The target was a fimbrial protein from Serratia symbiotica, possibly a single domain of it: MASQQEVKLGHITQNELKDQGSSKPRPFGIQLENCDITAVGKVVSITFDGSTAGSGTTANLLGIPGVRGAGIAITDANGNRIALGQKTSLLKLVQGDNRLYFSAYLQGLASAAVVPGEFSSIADFVIDYQ

The starting binder was a nanobody (VHH): EVQLVESGGGLVQAGGSLRLSCAASGRTFIILAMGWFRQAPGKERTFVARIYISNGRTYYADSVKGRFTISRDNAKNTVYLQMNSLKPEDTAIYYCAAADFESDDDDYDYWGQGTQVTVSS

The predicted pose of the binder on its target:
């Protein structure tokens, strides 16, 4: 079974999301312990999966149940958006422990107004060793 | 380790402009945000501007809003501070700083050596 992580996005105001604005990013990591790069290879890619939201330039965000005016964006450490279902670029591993770095933030969408309220969402991730 | 190197400081007359640069090297993939701080003689170091790497969201101190713009070039791991309408009160050593993924608030782990900006009246 895959390890579970909780990423808290904090309090986000409607003003931050208006006109397709976005919230303060919150960092998270995926820890890979005791990697033997002679056995699993020297590179890895990650795919995030879940229900999708958004369109156009903000397509393939992680959808939020009951929310139509916002989705969750995920980026790699360089600020490149990671669309749900899309493999990341290849990430280099070192022998032993590795940590892969990402960020998540709310992205306002043009399709609907953001309604105040509590929210949560779930995404799975798959690690592809090469 | 992350290393930060500032450049672009100098002497300028009031009303003028300068552009500061800060190049990051080393383990740049751990950087969450980069920013600028300044320290005038005899004063404490104060926040000027911050930009987040993942989505480009920016924050500014009230004293520089509308005059300074922080921007980034992620491909070069470089941030810039465009300083317009400079005043003698902007005279300071300007420091580039970076917060890593383990930093929550205004806790910056990496600092440059600083670059002097002097604004003459």
């Amino acid at each position: 079974m895959a390890s579970q992580q909780e990423v808290k996005l904090g309090h986000i105001t409607q003003n931050e999301l208006k006109d397709q604005g976005s919230s303060k990013p919150r960092p998270f990591g995926i820890q890979l312990e005791n990697c033997d790069i002679t056995a699993v290879g020297k590179v890895v890619s990650i795919t995030f999966d879940g229900s999708t939201a958004g369109s156009g330039t903000t397509a393939n965000l992680l959808g939020i149940p009951g929310v139509r005016g916002a989705g969750i964006a995920i980026t790699d450490a360089n600020g490149n958006r990671i669309a749900l279902g899309q493999k990341t670029s290849l990430l280099k591993l070192v022998q032993g422990d590795n940590r892969l770095y990402f960020s998540a933030y709310l992205q306002g969408l043009a399709s609907a107004a953001v309604v105040p309220g509590e929210f949560s969402s779930i995404a799975d991730f798959v690690i592809d060793y090469q | 380790e992350v290393q930060l190197v500032e450049s672009g400081g100098g002497l300028v007359q009031a009303g003028g402009s300068l552009r500061l640069s800060c190049a990051a090297s080393g383990r740049t993939f751990i950087i969450l945000a980069m920013g600028w701080f300044r320290q005038a003689p005899g004063k404490e170091r104060t926040f000027v501007a911050r930009i987040y790497i993942s989505n480009g969201r920016t924050y500014y101190a009230d004293s520089v809003k509308g005059r300074f713009t922080i921007s980034r070039d992620n491909a070069k791991n470089t941030v810039y501070l465009q300083m317009n309408s400079l005043k003698p009160e902007d005279t300071a050593i300007y420091y580039c700083a970076a917060a890593d993924f383990e930093s929550d608030d205004d806790d910056y782990d990496y600092w440059g050596q600083g670059t002097q900006v002097t604004v003459s009246s």

Residues are numbered sequentially along each chain, not by an antibody scheme. All structures and binding outcomes here are predictions, with no affinity measurements behind them.

The site combined a target loop, S22 to P25, with strand residues including P27, R99, Y101 and F102. The binder's CDR2 lay along the loop, where Y52 rested on target K24 and P25, N55 made hydrogen bonds, and R57 reached out to target E16. From CDR3, F101 covered target P27, Y101 and F102, while E102 paired with target R99. CDR1 added nonpolar contacts through F29, I30 and L32. This design was the first template, the best design so far, from which mutants were made.

The first mutant combined R27K, Y52I and F101Y, and its predicted affinity was far lower. In the template, R27 only grazed the target, whereas Y52 and F101 each set a ring against a target proline. Losing one ring or adding a hydroxyl to the other may have spoiled that fit, but the mutant could not be placed reliably, and no single substitution could be blamed.

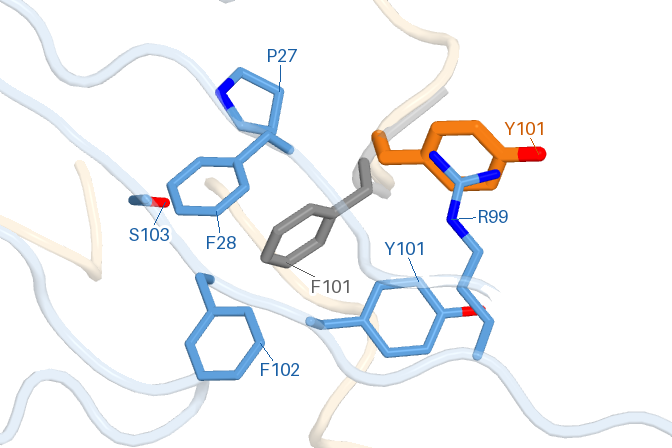
Binder F101Y, overlaid on the template's pose near target P27, Y101 and F102, with the old side chain gray, the new one orange and target residues blue. These views use one predicted model apiece and draw its polar contacts as dashes; only those that persist from model to model count as bonds in the text.

N55S with F101A was also expected to hurt greatly. N55 had hydrogen-bonded to target S22 and the backbone of S23 while touching P25 and Y105. Serine has less reach, and alanine keeps nothing of the F101 ring, so two anchors were probably weakened together. No dependable structure emerged to confirm this.

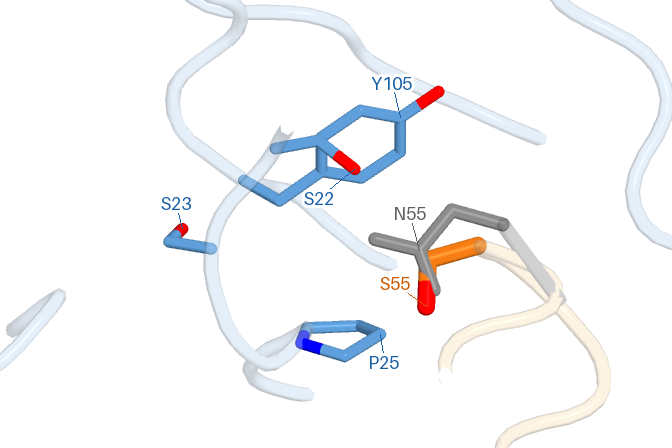
Binder N55S, overlaid on the template's pose beside target S22, S23, P25 and Y105.

F101L alone lowered predicted affinity. Leucine still met target P27 and Y101 but no longer reached F102. Nonpolar character alone was apparently not enough, and the patch seemed to need the length and flat face of phenylalanine.

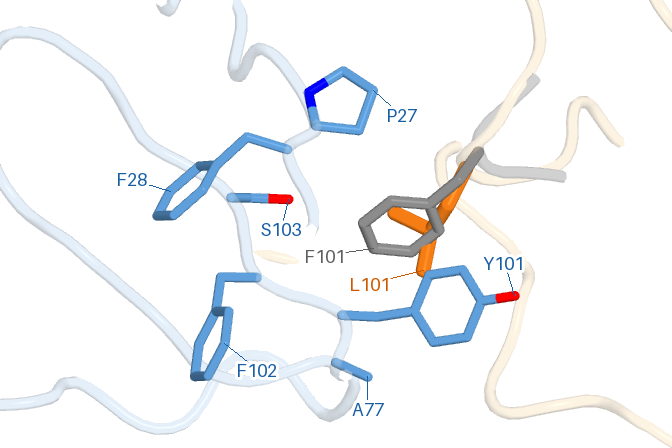
Binder F101L among target P27, Y101 and F102.

A mutant carrying I53V and E102L was less likely to bind, by the model. Isoleucine had rested against target N78, but the shorter valine only brushed that loop. Leucine exchanged the salt bridge to target R99 for contact with target Y101, which binder F29 and I30 ceased to touch. Gains elsewhere, including a hydrogen bond from binder S54 to target S103, evidently did not compensate.

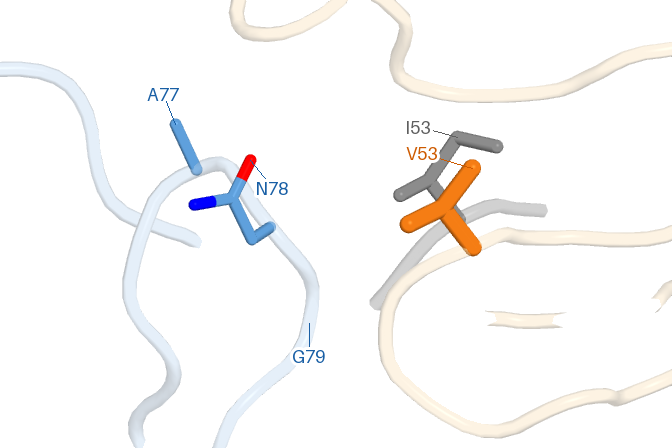
Binder I53V beside target A77, N78 and G79.

The combination of S54A, R57K and E102D raised predicted affinity, and this mutant became the template. Alanine lay against target P25 and T75 as serine had, and aspartate preserved the salt bridge to target R99. Lysine kept the hydrogen bond to the target's S22 backbone but gave up the pairing with E16, while binder I53 lost touch with target N78. These contacts did not explain the gain. Alanine may have avoided the cost of burying an unpaired hydroxyl, but it was not tested alone.

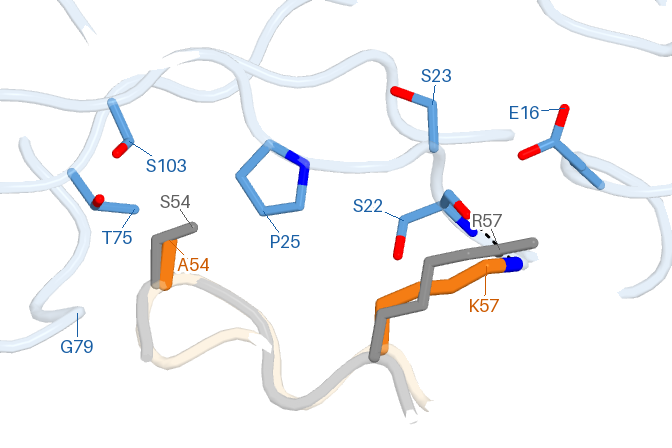
Binder S54A and R57K with target E16, S22, P25 and T75.

On the new template, N55E made binding far less likely, by the model, and no trustworthy complex was obtained. The asparagine amide at target S22 and S23 could both donate and accept hydrogen bonds. Glutamate is longer, charged and unable to donate, which probably suited this close approach to the target backbone poorly.

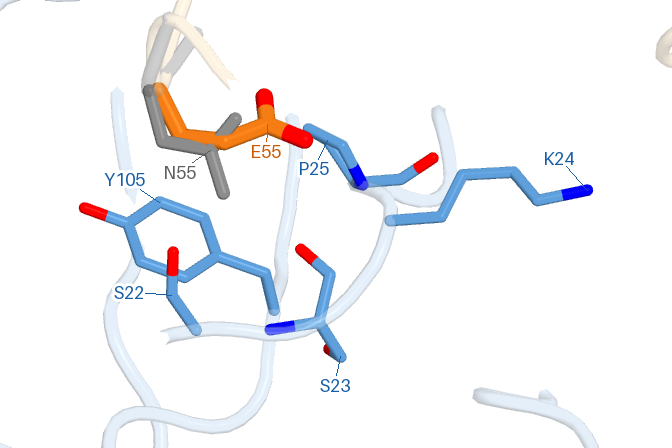
Binder N55E, overlaid on the template's pose near target S22, S23, P25 and Y105.

Together, I30V, Y52W and F101K were expected to hurt. Valine lost isoleucine's contact with target Y101, while tryptophan stayed on target K24 and P25. Lysine lay along target P27 and Y101 but missed F102, as leucine had, and brought a charge to a largely nonpolar patch. Binder K57 gained contact with target S23, but the salt bridge from binder D102 to target R99 disappeared. Any of these losses could have contributed.

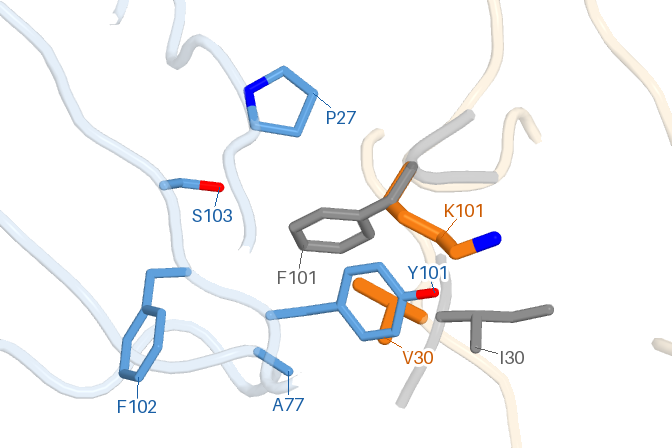
Binder F101K and I30V near target P27, Y101 and F102.

Predicted affinity was higher with the single substitution L32F, which was carried forward. Leucine had touched only target P27, whereas phenylalanine spanned P25, R26 and P27. Aromatic faces pack well against proline rings, so broader coverage of this stretch was the likely source of the gain.

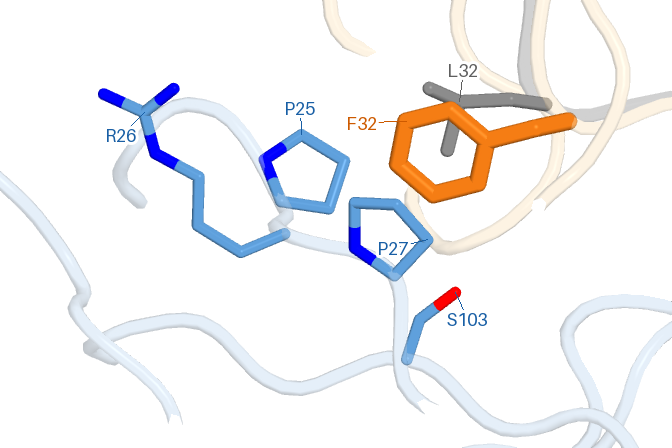
Binder L32F against target P25, R26 and P27.

The next mutant, I31N with K57R, had lower predicted affinity. Position 31 only skimmed target A77 with either side chain. Arginine recovered the salt bridge to target E16, but the hydrogen bond to the S22 backbone was lost. An exposed ion pair competes with water and may have been a poor exchange, although an effect of I31N on CDR1 could not be excluded.

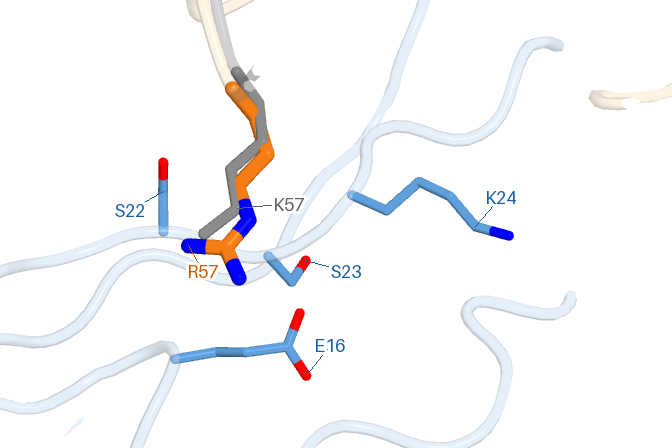
Binder K57R with target E16, S22, S23 and K24.

Combining I53V, N55S and K57R lowered predicted affinity sharply. In the template, these CDR2 residues engaged target N78 and the loop around S22, but the mutant had no reliable placement. Each substitution had already appeared in an unfavorable mutant. N55S was the strongest suspect, since every replacement of N55 had coincided with a large predicted loss.

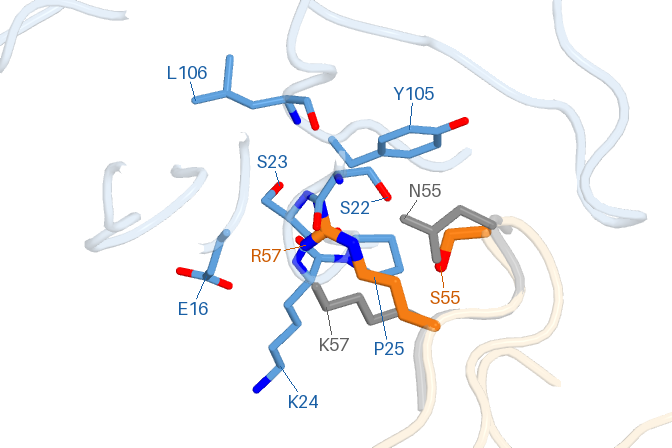
Binder N55S and K57R, overlaid on the template's pose near target E16, S22, S23 and Y105.

A33G with D100T was expected to help, and both substitutions entered the template. Neither position held a persistent contact with the target before or after, but neighboring binder F32 now also reached target S103. The effect was presumably indirect: removing a methyl group beside F32 and a charge beside F101 may have let the binder's loops settle more favorably.

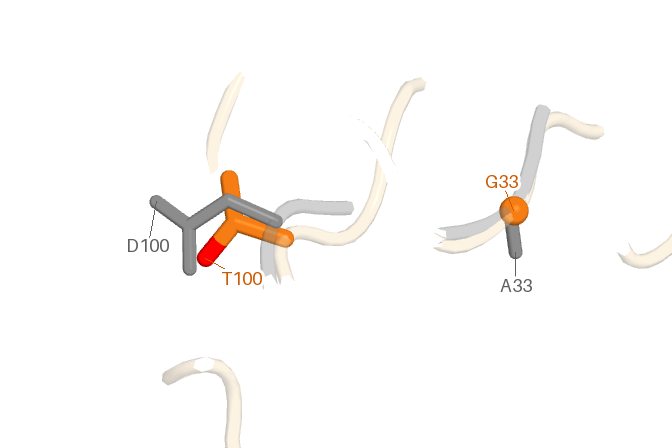
Binder A33G and D100T, with no target residue near enough to be drawn.

With Y52E alone, predicted affinity was much lower. Glutamate might seem a natural partner for target K24, yet it lost the tyrosine's contact with that residue and touched only P25. Binder Y59, which in this template lay against target K24 and hydrogen-bonded to its backbone and to E16, lost those interactions too. Binder R50 now sat near the like charge of target K24. Although binder F29 and I30 regained target Y101, the tyrosine ring appeared to matter more, both for its own packing and for supporting its neighbors.

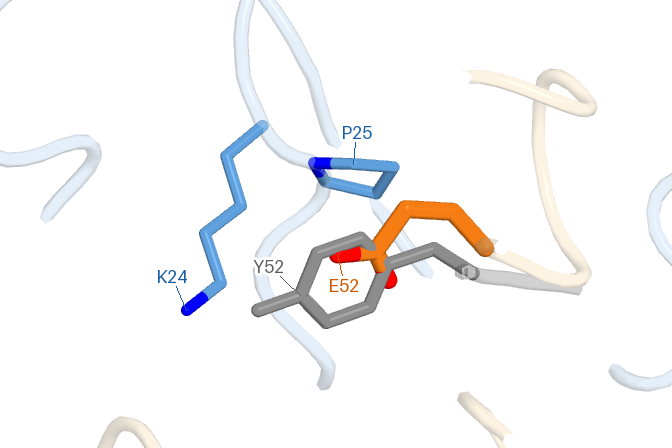
Binder Y52E beside target K24 and P25.

The mutant with Y52L and D102S was far less likely to bind, by the model, and gave no credible binding arrangement. Leucine removed the ring from target K24 and P25. Serine removed a carboxylate that had paired with target R99 and hydrogen-bonded to target Y101. Either loss could have mattered, though every nonaromatic residue tried at position 52 had accompanied a steep predicted decline.

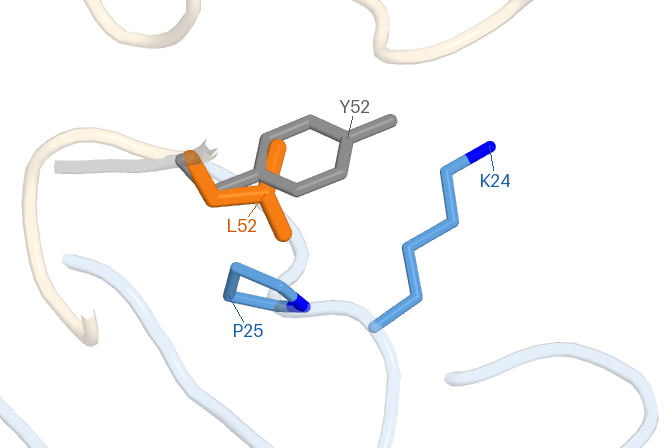
Binder Y52L, overlaid on the template's pose beside target K24 and P25.

Predicted affinity fell when F32I, K57R and Y59T were introduced together. Isoleucine touched only target P27, like the original leucine, and threonine made none of the tyrosine's contacts with target E16 and K24. Binder F101 also slipped off target A77 and F102. Arginine held both the target's E16 and its S22 backbone this time, but that and other gains apparently could not offset the loss of two aromatic side chains.

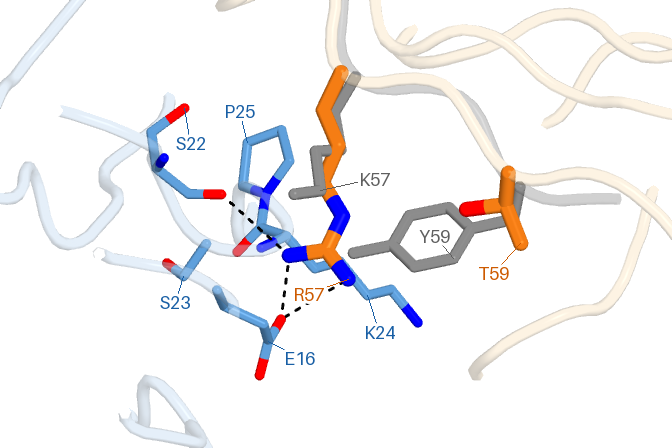
Binder K57R and Y59T with target E16, S22, S23 and K24.

A mutant bearing K57W, F101M and D106Q was expected to bind less well. Tryptophan traded the hydrogen bond to the target's S22 backbone for packing along S23 to P25. Methionine kept most of the F101 contacts but missed target F102, and glutamine abolished a salt bridge to target K24. Hydrogen bonds from binder N55 to target S22 and from binder Y59 to target E16 also vanished. The added nonpolar contact seemed a poor replacement for these specific interactions.

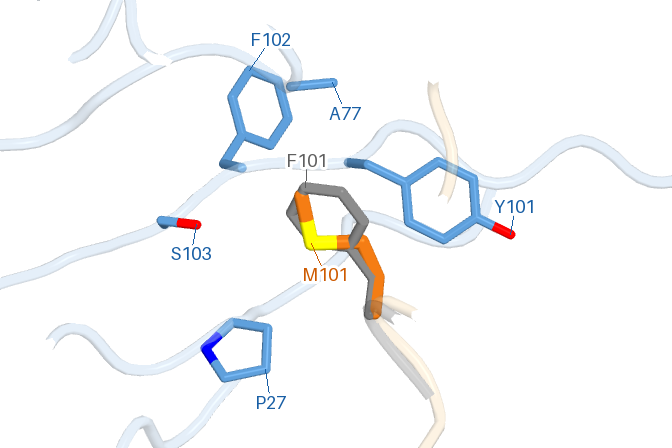
Binder F101M among target P27, A77, Y101 and F102.

F32W on its own lowered predicted affinity. Tryptophan retained target P25 and P27 but lost R26 and S103. Leucine had covered less of this surface than phenylalanine, and now a larger ring did too, which suggested that shape mattered more than bulk.

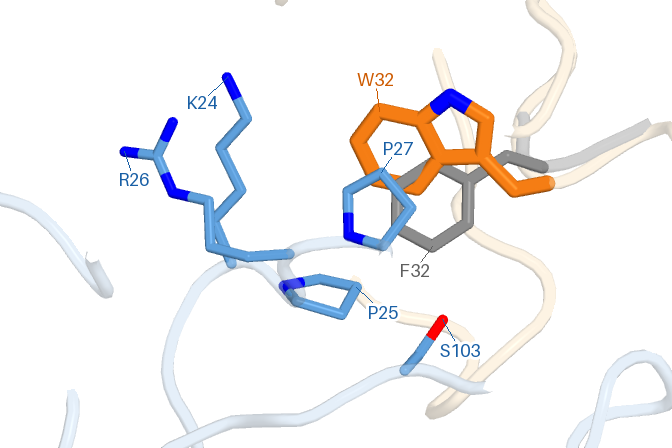
Binder F32W near target P25, R26, P27 and S103.

The best design overall carried L32F, A33G, S54A, R57K, D100T and E102D, with a confidently modelled interface and far higher predicted affinity than the starting nanobody: EVQLVESGGGLVQAGGSLRLSCAASGRTFIIFGMGWFRQAPGKERTFVARIYIANGKTYYADSVKGRFTISRDNAKNTVYLQMNSLKPEDTAIYYCAAATFDSDDDDYDYWGQGTQVTVSS

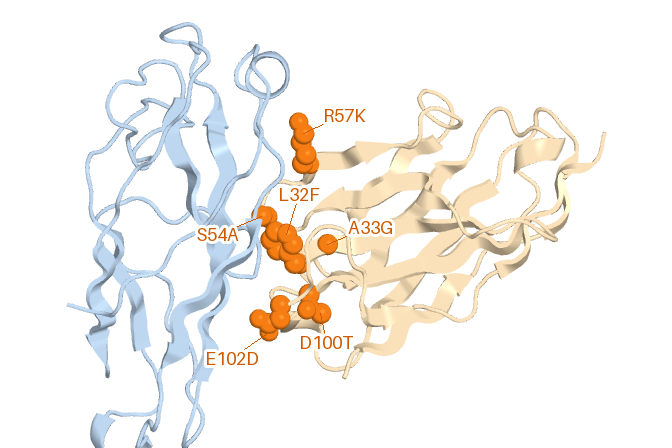
The whole final complex, with the target pale blue, the binder pale orange and side chains that differ from the start as orange spheres.

Against this target, the predictions favored aromatic side chains fitted over the surface around its P25 and P27. On the binder, that meant phenylalanine at 32 to span both prolines, tyrosine at 52 against target K24 and P25, and phenylalanine at 101 to reach target F102. Polar contacts surrounded this core. Asparagine at 55 appeared especially important for holding target S22 and S23, with binder K57 and Y59 bonding to the same loop. The favored designs also kept an acidic residue at 102 facing target R99. In the best design, binder D105 and D106 paired with target K24, and D105 with R26 as well, although their individual worth was not established.

The predictions disfavored nonaromatic residues at 52, serine or glutamate at 55, aliphatic or oversized side chains at 32, and every replacement tried for F101, though several of these were seen only in combination. They favored keeping those anchors intact and making modest changes beside them, such as alanine at 54, glycine at 33 and threonine at 100.